Client: The target is shikimate kinase from Bacillota, with this sequence: MLIALIGDSCTGKSSIAEQLRSSMAATVFSGKDYLRLAKDETTAAALFKEQLAAAVAGGAIVYVISEPEQLDLLPKGALRVLVTASLETIQRRFTERMHGTLPAPVADMLKRKHGRFEAGEYALRIDTDQMSAAEACSRILSISLQDKAE

The starting minibinder is: NRKKLRMLQRVRRDALKLLNKAIAEESSSAELIALEEMRSDIIKFHKEEIRITKEAIARGEDN

Computed backbone of the complex, before any changes:
């Protein structure tokens, strides 16, 4: 099983990924973590694509994606999950992790990025303003078991 | 544009200092993923904005 959690920074993807890791004994990758697989980036990406394809067939990987170019690494058969939050929630979570400051250029960056993944096709869309990480994990596992039985 | 450049460089420096410290001190794998995403956002965005601002200064534009 390969699950892709797709969305902007601070939408809650990492909390959902931790729930899935615990529930499935999944390996979690995020962003460019795959670069650790080899010293050459092209080689590392190729090795990572092989691991992702193997997970579709029988493994358990969760890949946390916050950059559009990382979507190109996904094989056919990945369970694509959109994870969203309102711009207000994203900016608040960013501010909290920045110890109470959100400089205007950073706030503008978050606004410009907001919604850039919305147009894609997803098996499930999760709004973390409304759904906890545990509820999101249960929804994802439910769909994964249904797809597997088919 | 020169004021904007100094402000962008200051914001980038201060944000990265804070995020690098937070990453170094954090033990939660979920929180580390979130902090690393934020750090990547800051690096990528400010690199582009600084590049654009420097090019505008080089063309003699003042903002």
């Amino acid at each position: 099983m390969l699950i892709a959690l797709i969305g902007d920074s601070c939408t809650g993807k990492s909390s959902i990924a931790e729930q899935l890791r615990s529930s499935m004994a999944a390996t979690v990758f995020s962003g460019k973590d795959y670069l650790r697989l080899a010293k050459d980036e092209t080689t590392a990406a190729a090795l990572f694509k092989e691991q992702l394809a193997a997970a579709v067939a029988g493994g358990a990987i969760v890949y946390v994606i916050s950059e559009p170019e990382q979507l190109d690494l996904l094989p056919k058969g990945a369970l694509r999950v959109l994870v969203t939050a309102s711009l207000e929630t994203i900016q608040r979570r960013f501010t909290e992790r920045m110890h109470g400051t959100l400089p205007a250029p950073v706030a503008d960056m978050l606004k410009r990025k907001h919604g850039r993944f919305e147009a894609g096709e997803y098996a499930l869309r999760i709004d973390t303003d409304q759904m906890s990480a545990a509820e999101a994990c249960s929804r994802i596992l439910s769909i994964s078991l249904q797809d597997k039985a088919e | 544009n020169r004021k904007k450049l100094r402000m962008l460089q200051r914001v980038r420096r201060d944000a990265l200092k804070l995020l690098n410290k937070a990453i170094a001190e954090e033990s939660s794998s979920a929180e580390l993923i979130a902090l690393e995403e934020m750090r990547s956002d800051i690096i990528k965005f400010h690199k582009e904005e600084i590049r654009i601002t420097k090019e505008a200064i080089a063309r003699g534009e003042d903002n």

Consultant: Every structure here, and every gain, loss or tie in binding, is computed rather than measured.

Client: In the model, does L8F tighten or loosen the complex?

Consultant: Neither; the modelled complex is about as stable. Leucine and phenylalanine at this spot in the binder's first helix both rest against target P105, so the ring finds no new partner. The starting design remains the parent.

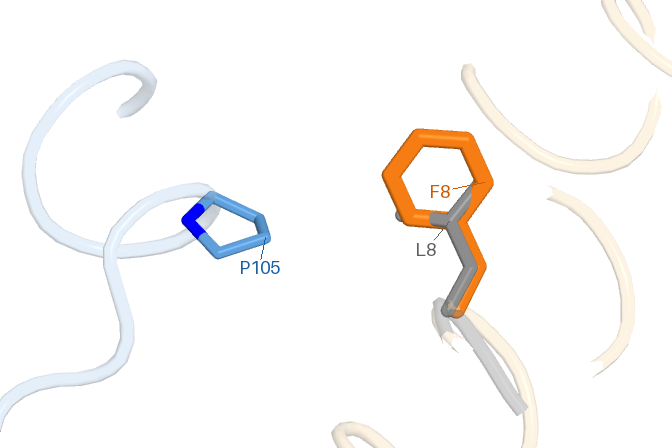
L8F beside target P105, with the old side chain gray, the new one orange and target residues blue. Only one of the repeated predictions is pictured each time, with dashes for its possible hydrogen bonds; only those that persist from model to model count as bonds in the text.

Client: How is predicted binding affected by L35D?

Consultant: Negatively. L35, in the second helix, lies against target R97. Aspartate replaces that packing with a salt bridge, but binder E31 loses its own bridge to R97. The new acid probably just competes for the same arginine, so it is dropped.

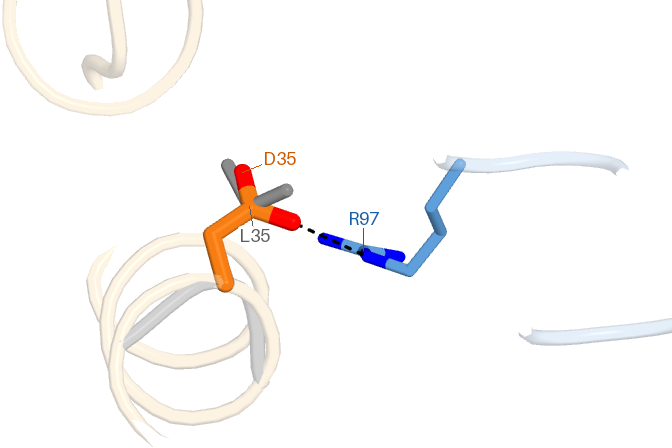
L35D with target R97.

Client: What's the computed outcome of A30L/I33V?

Consultant: A reduction. In the second helix, V33 keeps the isoleucine's contacts with target S14 and S30. L30 still touches S14 but loses the alanine's backbone hydrogen bond to it. That loss may matter, though the two mutations can't be separated.

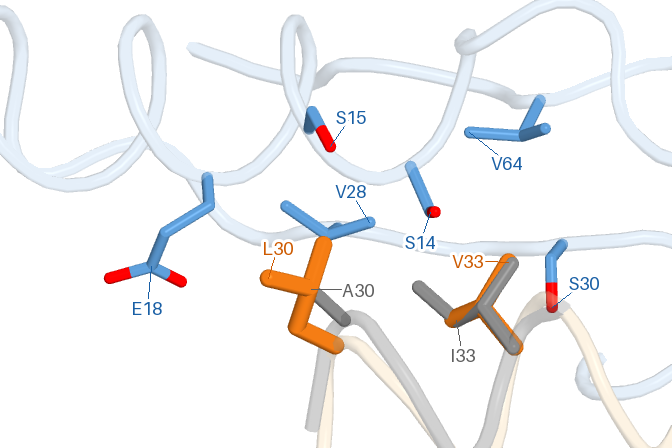
A30L/I33V among target S14, S15, E18, V28, S30 and V64.

Client: Claim: the L18R variant and the parent are predicted to bind about equally. True or false?

Consultant: True, about equally. L18, in the first helix, nestles against target M98 and H99. Arginine keeps the M98 contact and hydrogen-bonds to the H99 backbone, while binder E31 and M38 each lose some packing. Gains and losses may cancel, and the parent stays.

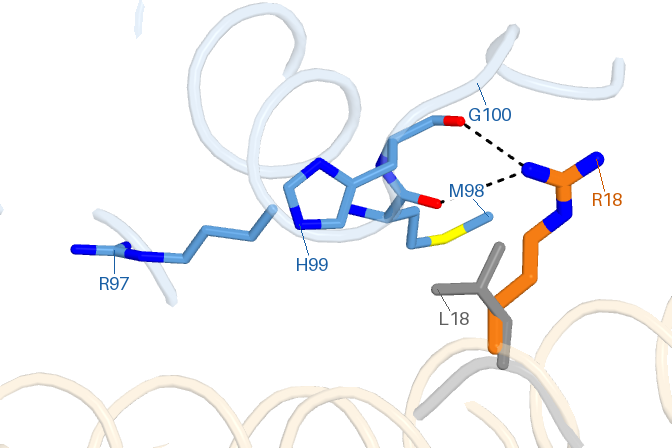
L18R near target R97, M98, H99 and G100.

Client: Does L35F/E37D tighten or loosen the modelled complex?

Consultant: Neither, to speak of. F35 lies against target R97 as leucine does. The shorter acid at binder position 37 preserves the salt bridge to target K13 and adds hydrogen bonds with S9 and S66, but binder E31 stops packing against R97. The pair isn't kept.

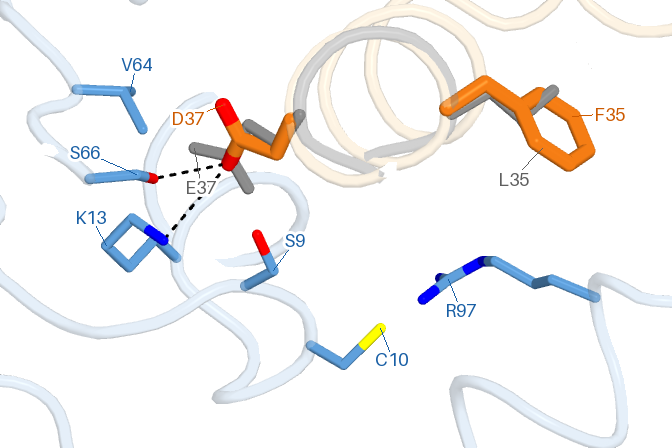
L35F/E37D with target S9, C10, K13, V64, S66 and R97.

Client: How does F45L affect expected binding?

Consultant: It doesn't, really. F45, in the second helix, leans on target M109, and leucine touches P105 and V106 as well. Either hydrophobic side chain seems to suit this nonpolar patch, and the parent keeps phenylalanine.

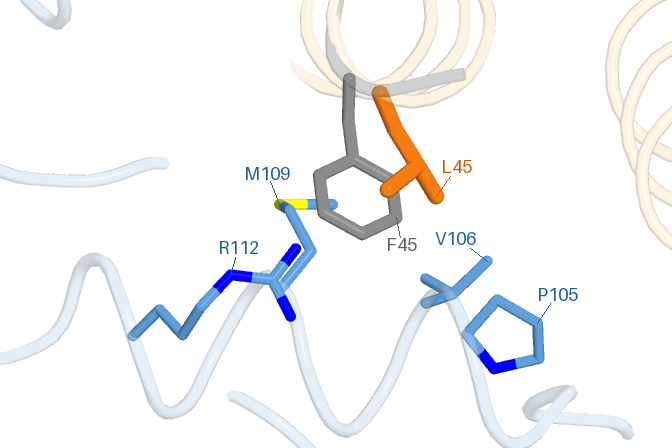
F45L beside target P105, V106, M109 and R112.

Client: What's the predicted result of I33P/M38Q?

Consultant: Weaker binding. Proline only grazes target S14 and S30, which isoleucine covers, and binder A30 loses its hold on S14. M38 sits among target C10, F94, R97 and M98; glutamine hydrogen-bonds to the F94 backbone but gives up M98. Proline may distort the helix, or the amide may suit a largely nonpolar pocket poorly.

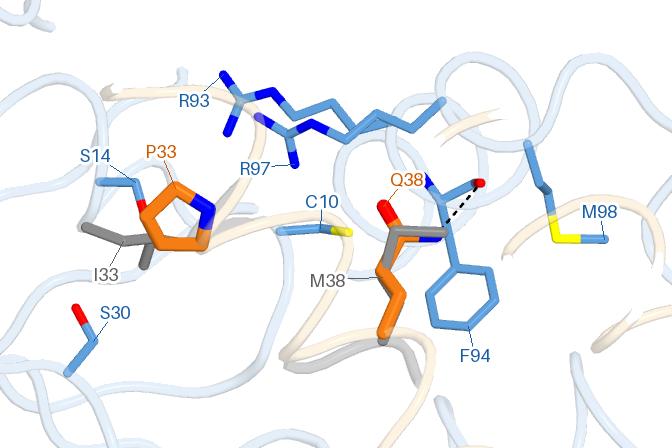
I33P/M38Q with target C10, S14, S30, R93, F94, R97 and M98.

Client: True or false: the R2I variant and the parent bind about equally in the model.

Consultant: True. Neither residue, at the start of the first helix, makes lasting contact with the target. The parent is unchanged.

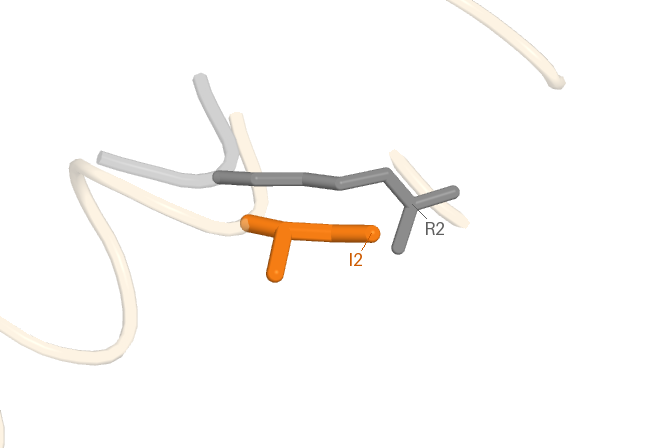
R2I, with no target residue close enough to show.

Client: Does L8F/E31D make the computed complex tighter or looser?

Consultant: Looser. F8 now only brushes target P105. Binder D31 keeps the salt bridge to target R97 but lacks glutamate's packing against it. Since L8F alone is neutral, E31D is the likelier cause, though neutral variants also lose that packing, so the contacts don't fully explain the drop.

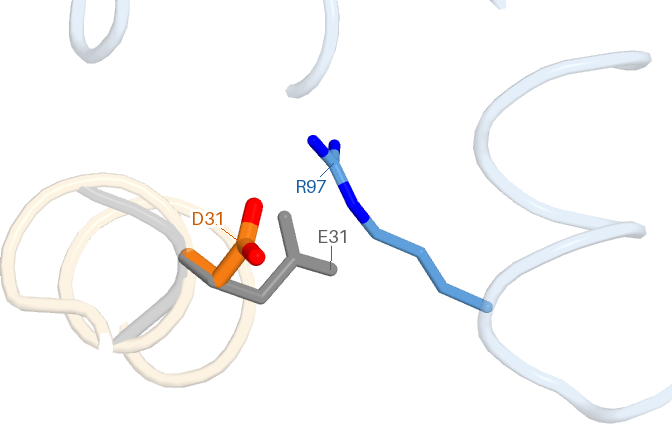
E31D, from the L8F/E31D variant, beside target R97.

Client: What does S29G do to predicted binding?

Consultant: Very little. S29, early in the second helix, hydrogen-bonds to target E18, while glycine has no stable contact. The bond appears dispensable, perhaps because water can replace it. Serine stays.

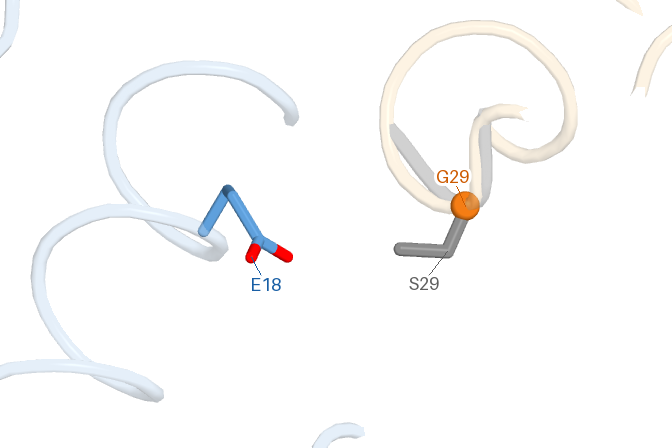
S29G near target E18.

Client: What's the modelled outcome of A15Q?

Consultant: An improvement. A15, in the first helix, hardly reaches target M98, whereas glutamine lies against both M98 and P103. The longer side chain probably fills a gap between the proteins. This variant becomes the parent.

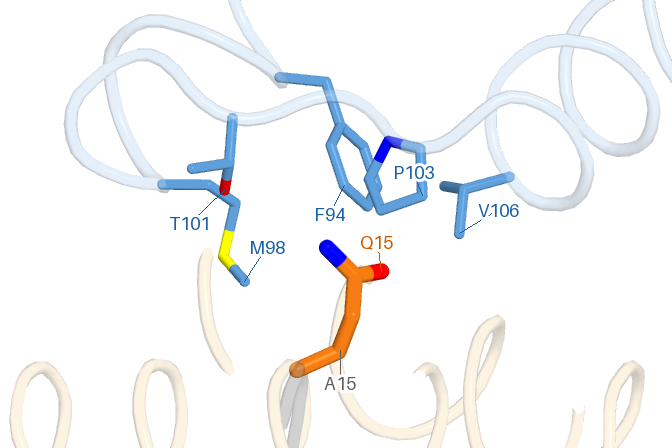
A15Q among target F94, M98, T101, P103 and V106.

Client: Claim: adding A34V/H46F leaves predicted binding about the same. True or false?

Consultant: False; the variant is predicted to bind better. Both sites are in the second helix. V34 meets target R97 as alanine does. H46 only skims target V106, but phenylalanine settles against P105 and V106. Nearby, binder I42 gains contact with target M109, while binder L35 loses R97. Fuller hydrophobic coverage is a plausible reason, though neither mutation can take the credit alone. Both join A15Q in the new parent.

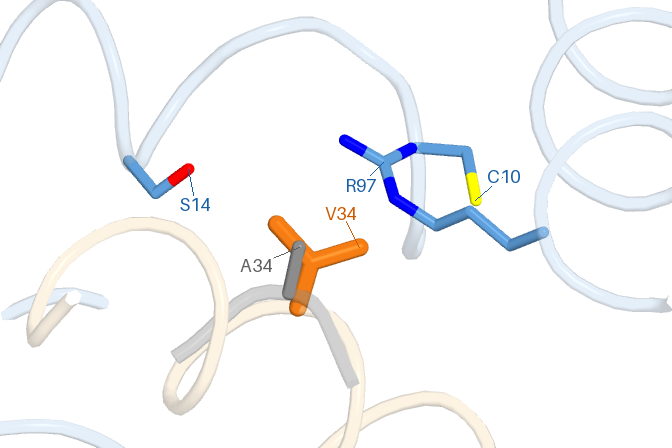
A34V, from the A34V/H46F variant, with target C10, S14 and R97.

Client: In the model, does D41R tighten or loosen the complex?

Consultant: It loosens it. D41, midway along the second helix, hydrogen-bonds to target S9 and forms a salt bridge with K113, despite sitting near the acidic E67. Arginine loses both bonds. It reaches target L110 and the M109 backbone, but brings its positive charge close to R116. The site seems to prefer an acid, and D41 stays.

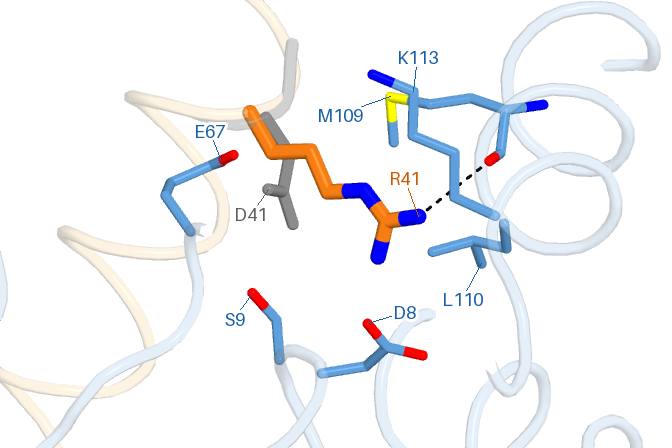
D41R among target D8, S9, E67, M109, L110 and K113.

Client: How is computed binding affected by M38S/F45I?

Consultant: Very negatively. Of methionine's partners, target C10, F94, R97 and M98, serine keeps only F94. I45 holds on to target M109 and trades R112 for K113, while binder V11, D41 and I42 also lose packing. An emptied pocket is the likelier cause, since position 45 accepts leucine in an earlier parent, but isoleucine may contribute.

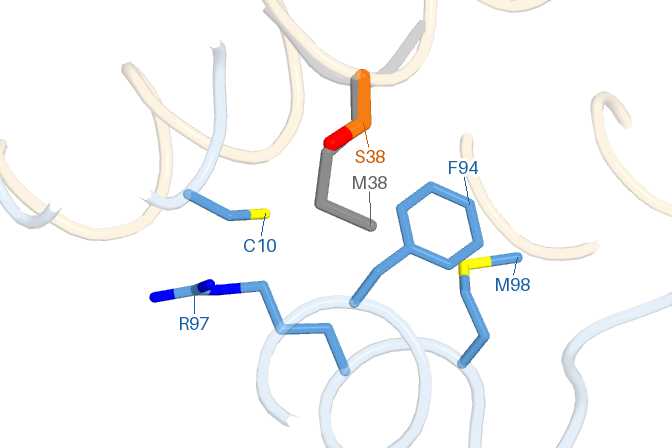
M38S, from the M38S/F45I variant, with target C10, F94, R97 and M98.

Client: What's the expected outcome of A30K?

Consultant: No meaningful shift. Lysine retains the backbone hydrogen bond to target S14 and extends along S15 and E18. There is evidently room for a long side chain, so bulk alone probably doesn't explain A30L/I33V. The parent keeps alanine.

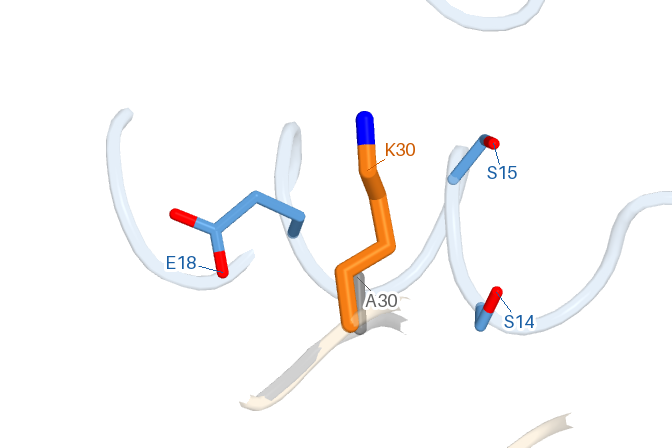
A30K beside target S14, S15 and E18.

Client: True or false: the V11L variant and the parent have about the same predicted affinity.

Consultant: True. Both residues, in the first helix, sit against target P103 and P105. Other contacts reshuffle: binder F45 gains P105, for instance, as binder M7 loses it. The extra carbon brings no clear benefit, and valine remains.

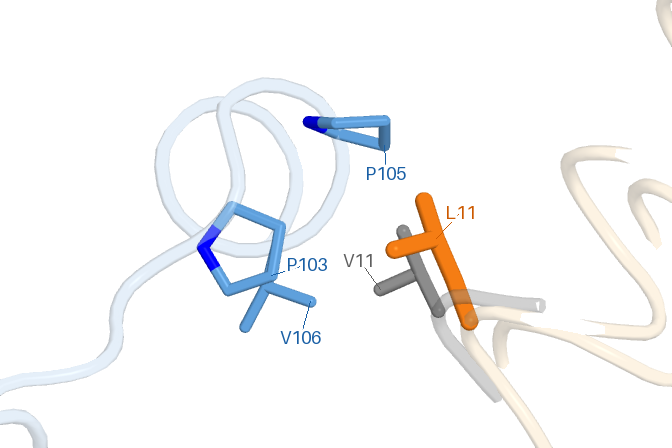
V11L with target P103, P105 and V106.

Client: Does M38F/E49Q tighten or loosen the predicted complex?

Consultant: It loosens it. F38 touches target S9, C10 and F94 but misses R97 and M98, and binder I42 loses F94. Further along the helix, neutral Q49 gives up glutamate's salt bridge to target R112. A rigid ring may fit the pocket less well than flexible methionine, but the lost charge could matter too.

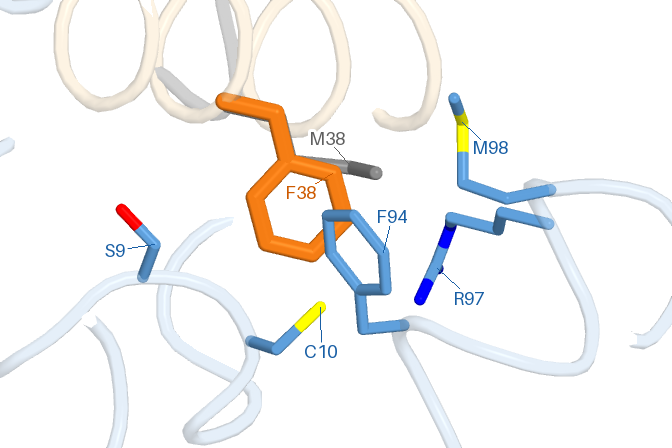
M38F, from the M38F/E49Q variant, among target S9, C10, F94, R97 and M98.

Client: Which design comes out best overall?

Consultant: The one carrying A15Q/A34V/H46F, which is predicted to bind far better than the start, with a confidently modelled interface: NRKKLRMLQRVRRDQLKLLNKAIAEESSSAELIVLEEMRSDIIKFFKEEIRITKEAIARGEDN

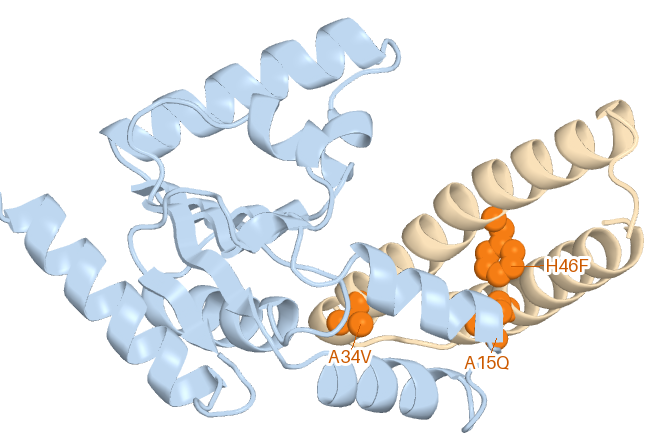
The final complex, with the target pale blue, the binder pale orange and side chains that differ from the start as orange spheres.

Client: So what does this target want from a binder?

Consultant: The predictions favor close packing over target F94, M98, P103, P105, V106 and M109. That means methionine at binder position 38, hydrophobic residues at 11, 42 and 45, a longer side chain such as glutamine at 15, and phenylalanine at 46 together with valine at 34.

Around that core, the favored design pairs binder acids with target bases: E31 with R97, E37 with K13, D41 with K113 and E49 with R112. Binder K44 meets target E67 and E69, while binder A30 and I33 cover target S14.

The predictions argue against arginine at binder position 41, aspartate at 35 and probably aspartate at 31. Every variant that replaces M38 or I33 also fares worse, although each carries a second mutation. Binder positions 2, 8, 18 and 29 tolerate the substitutions tried, with no predicted gain.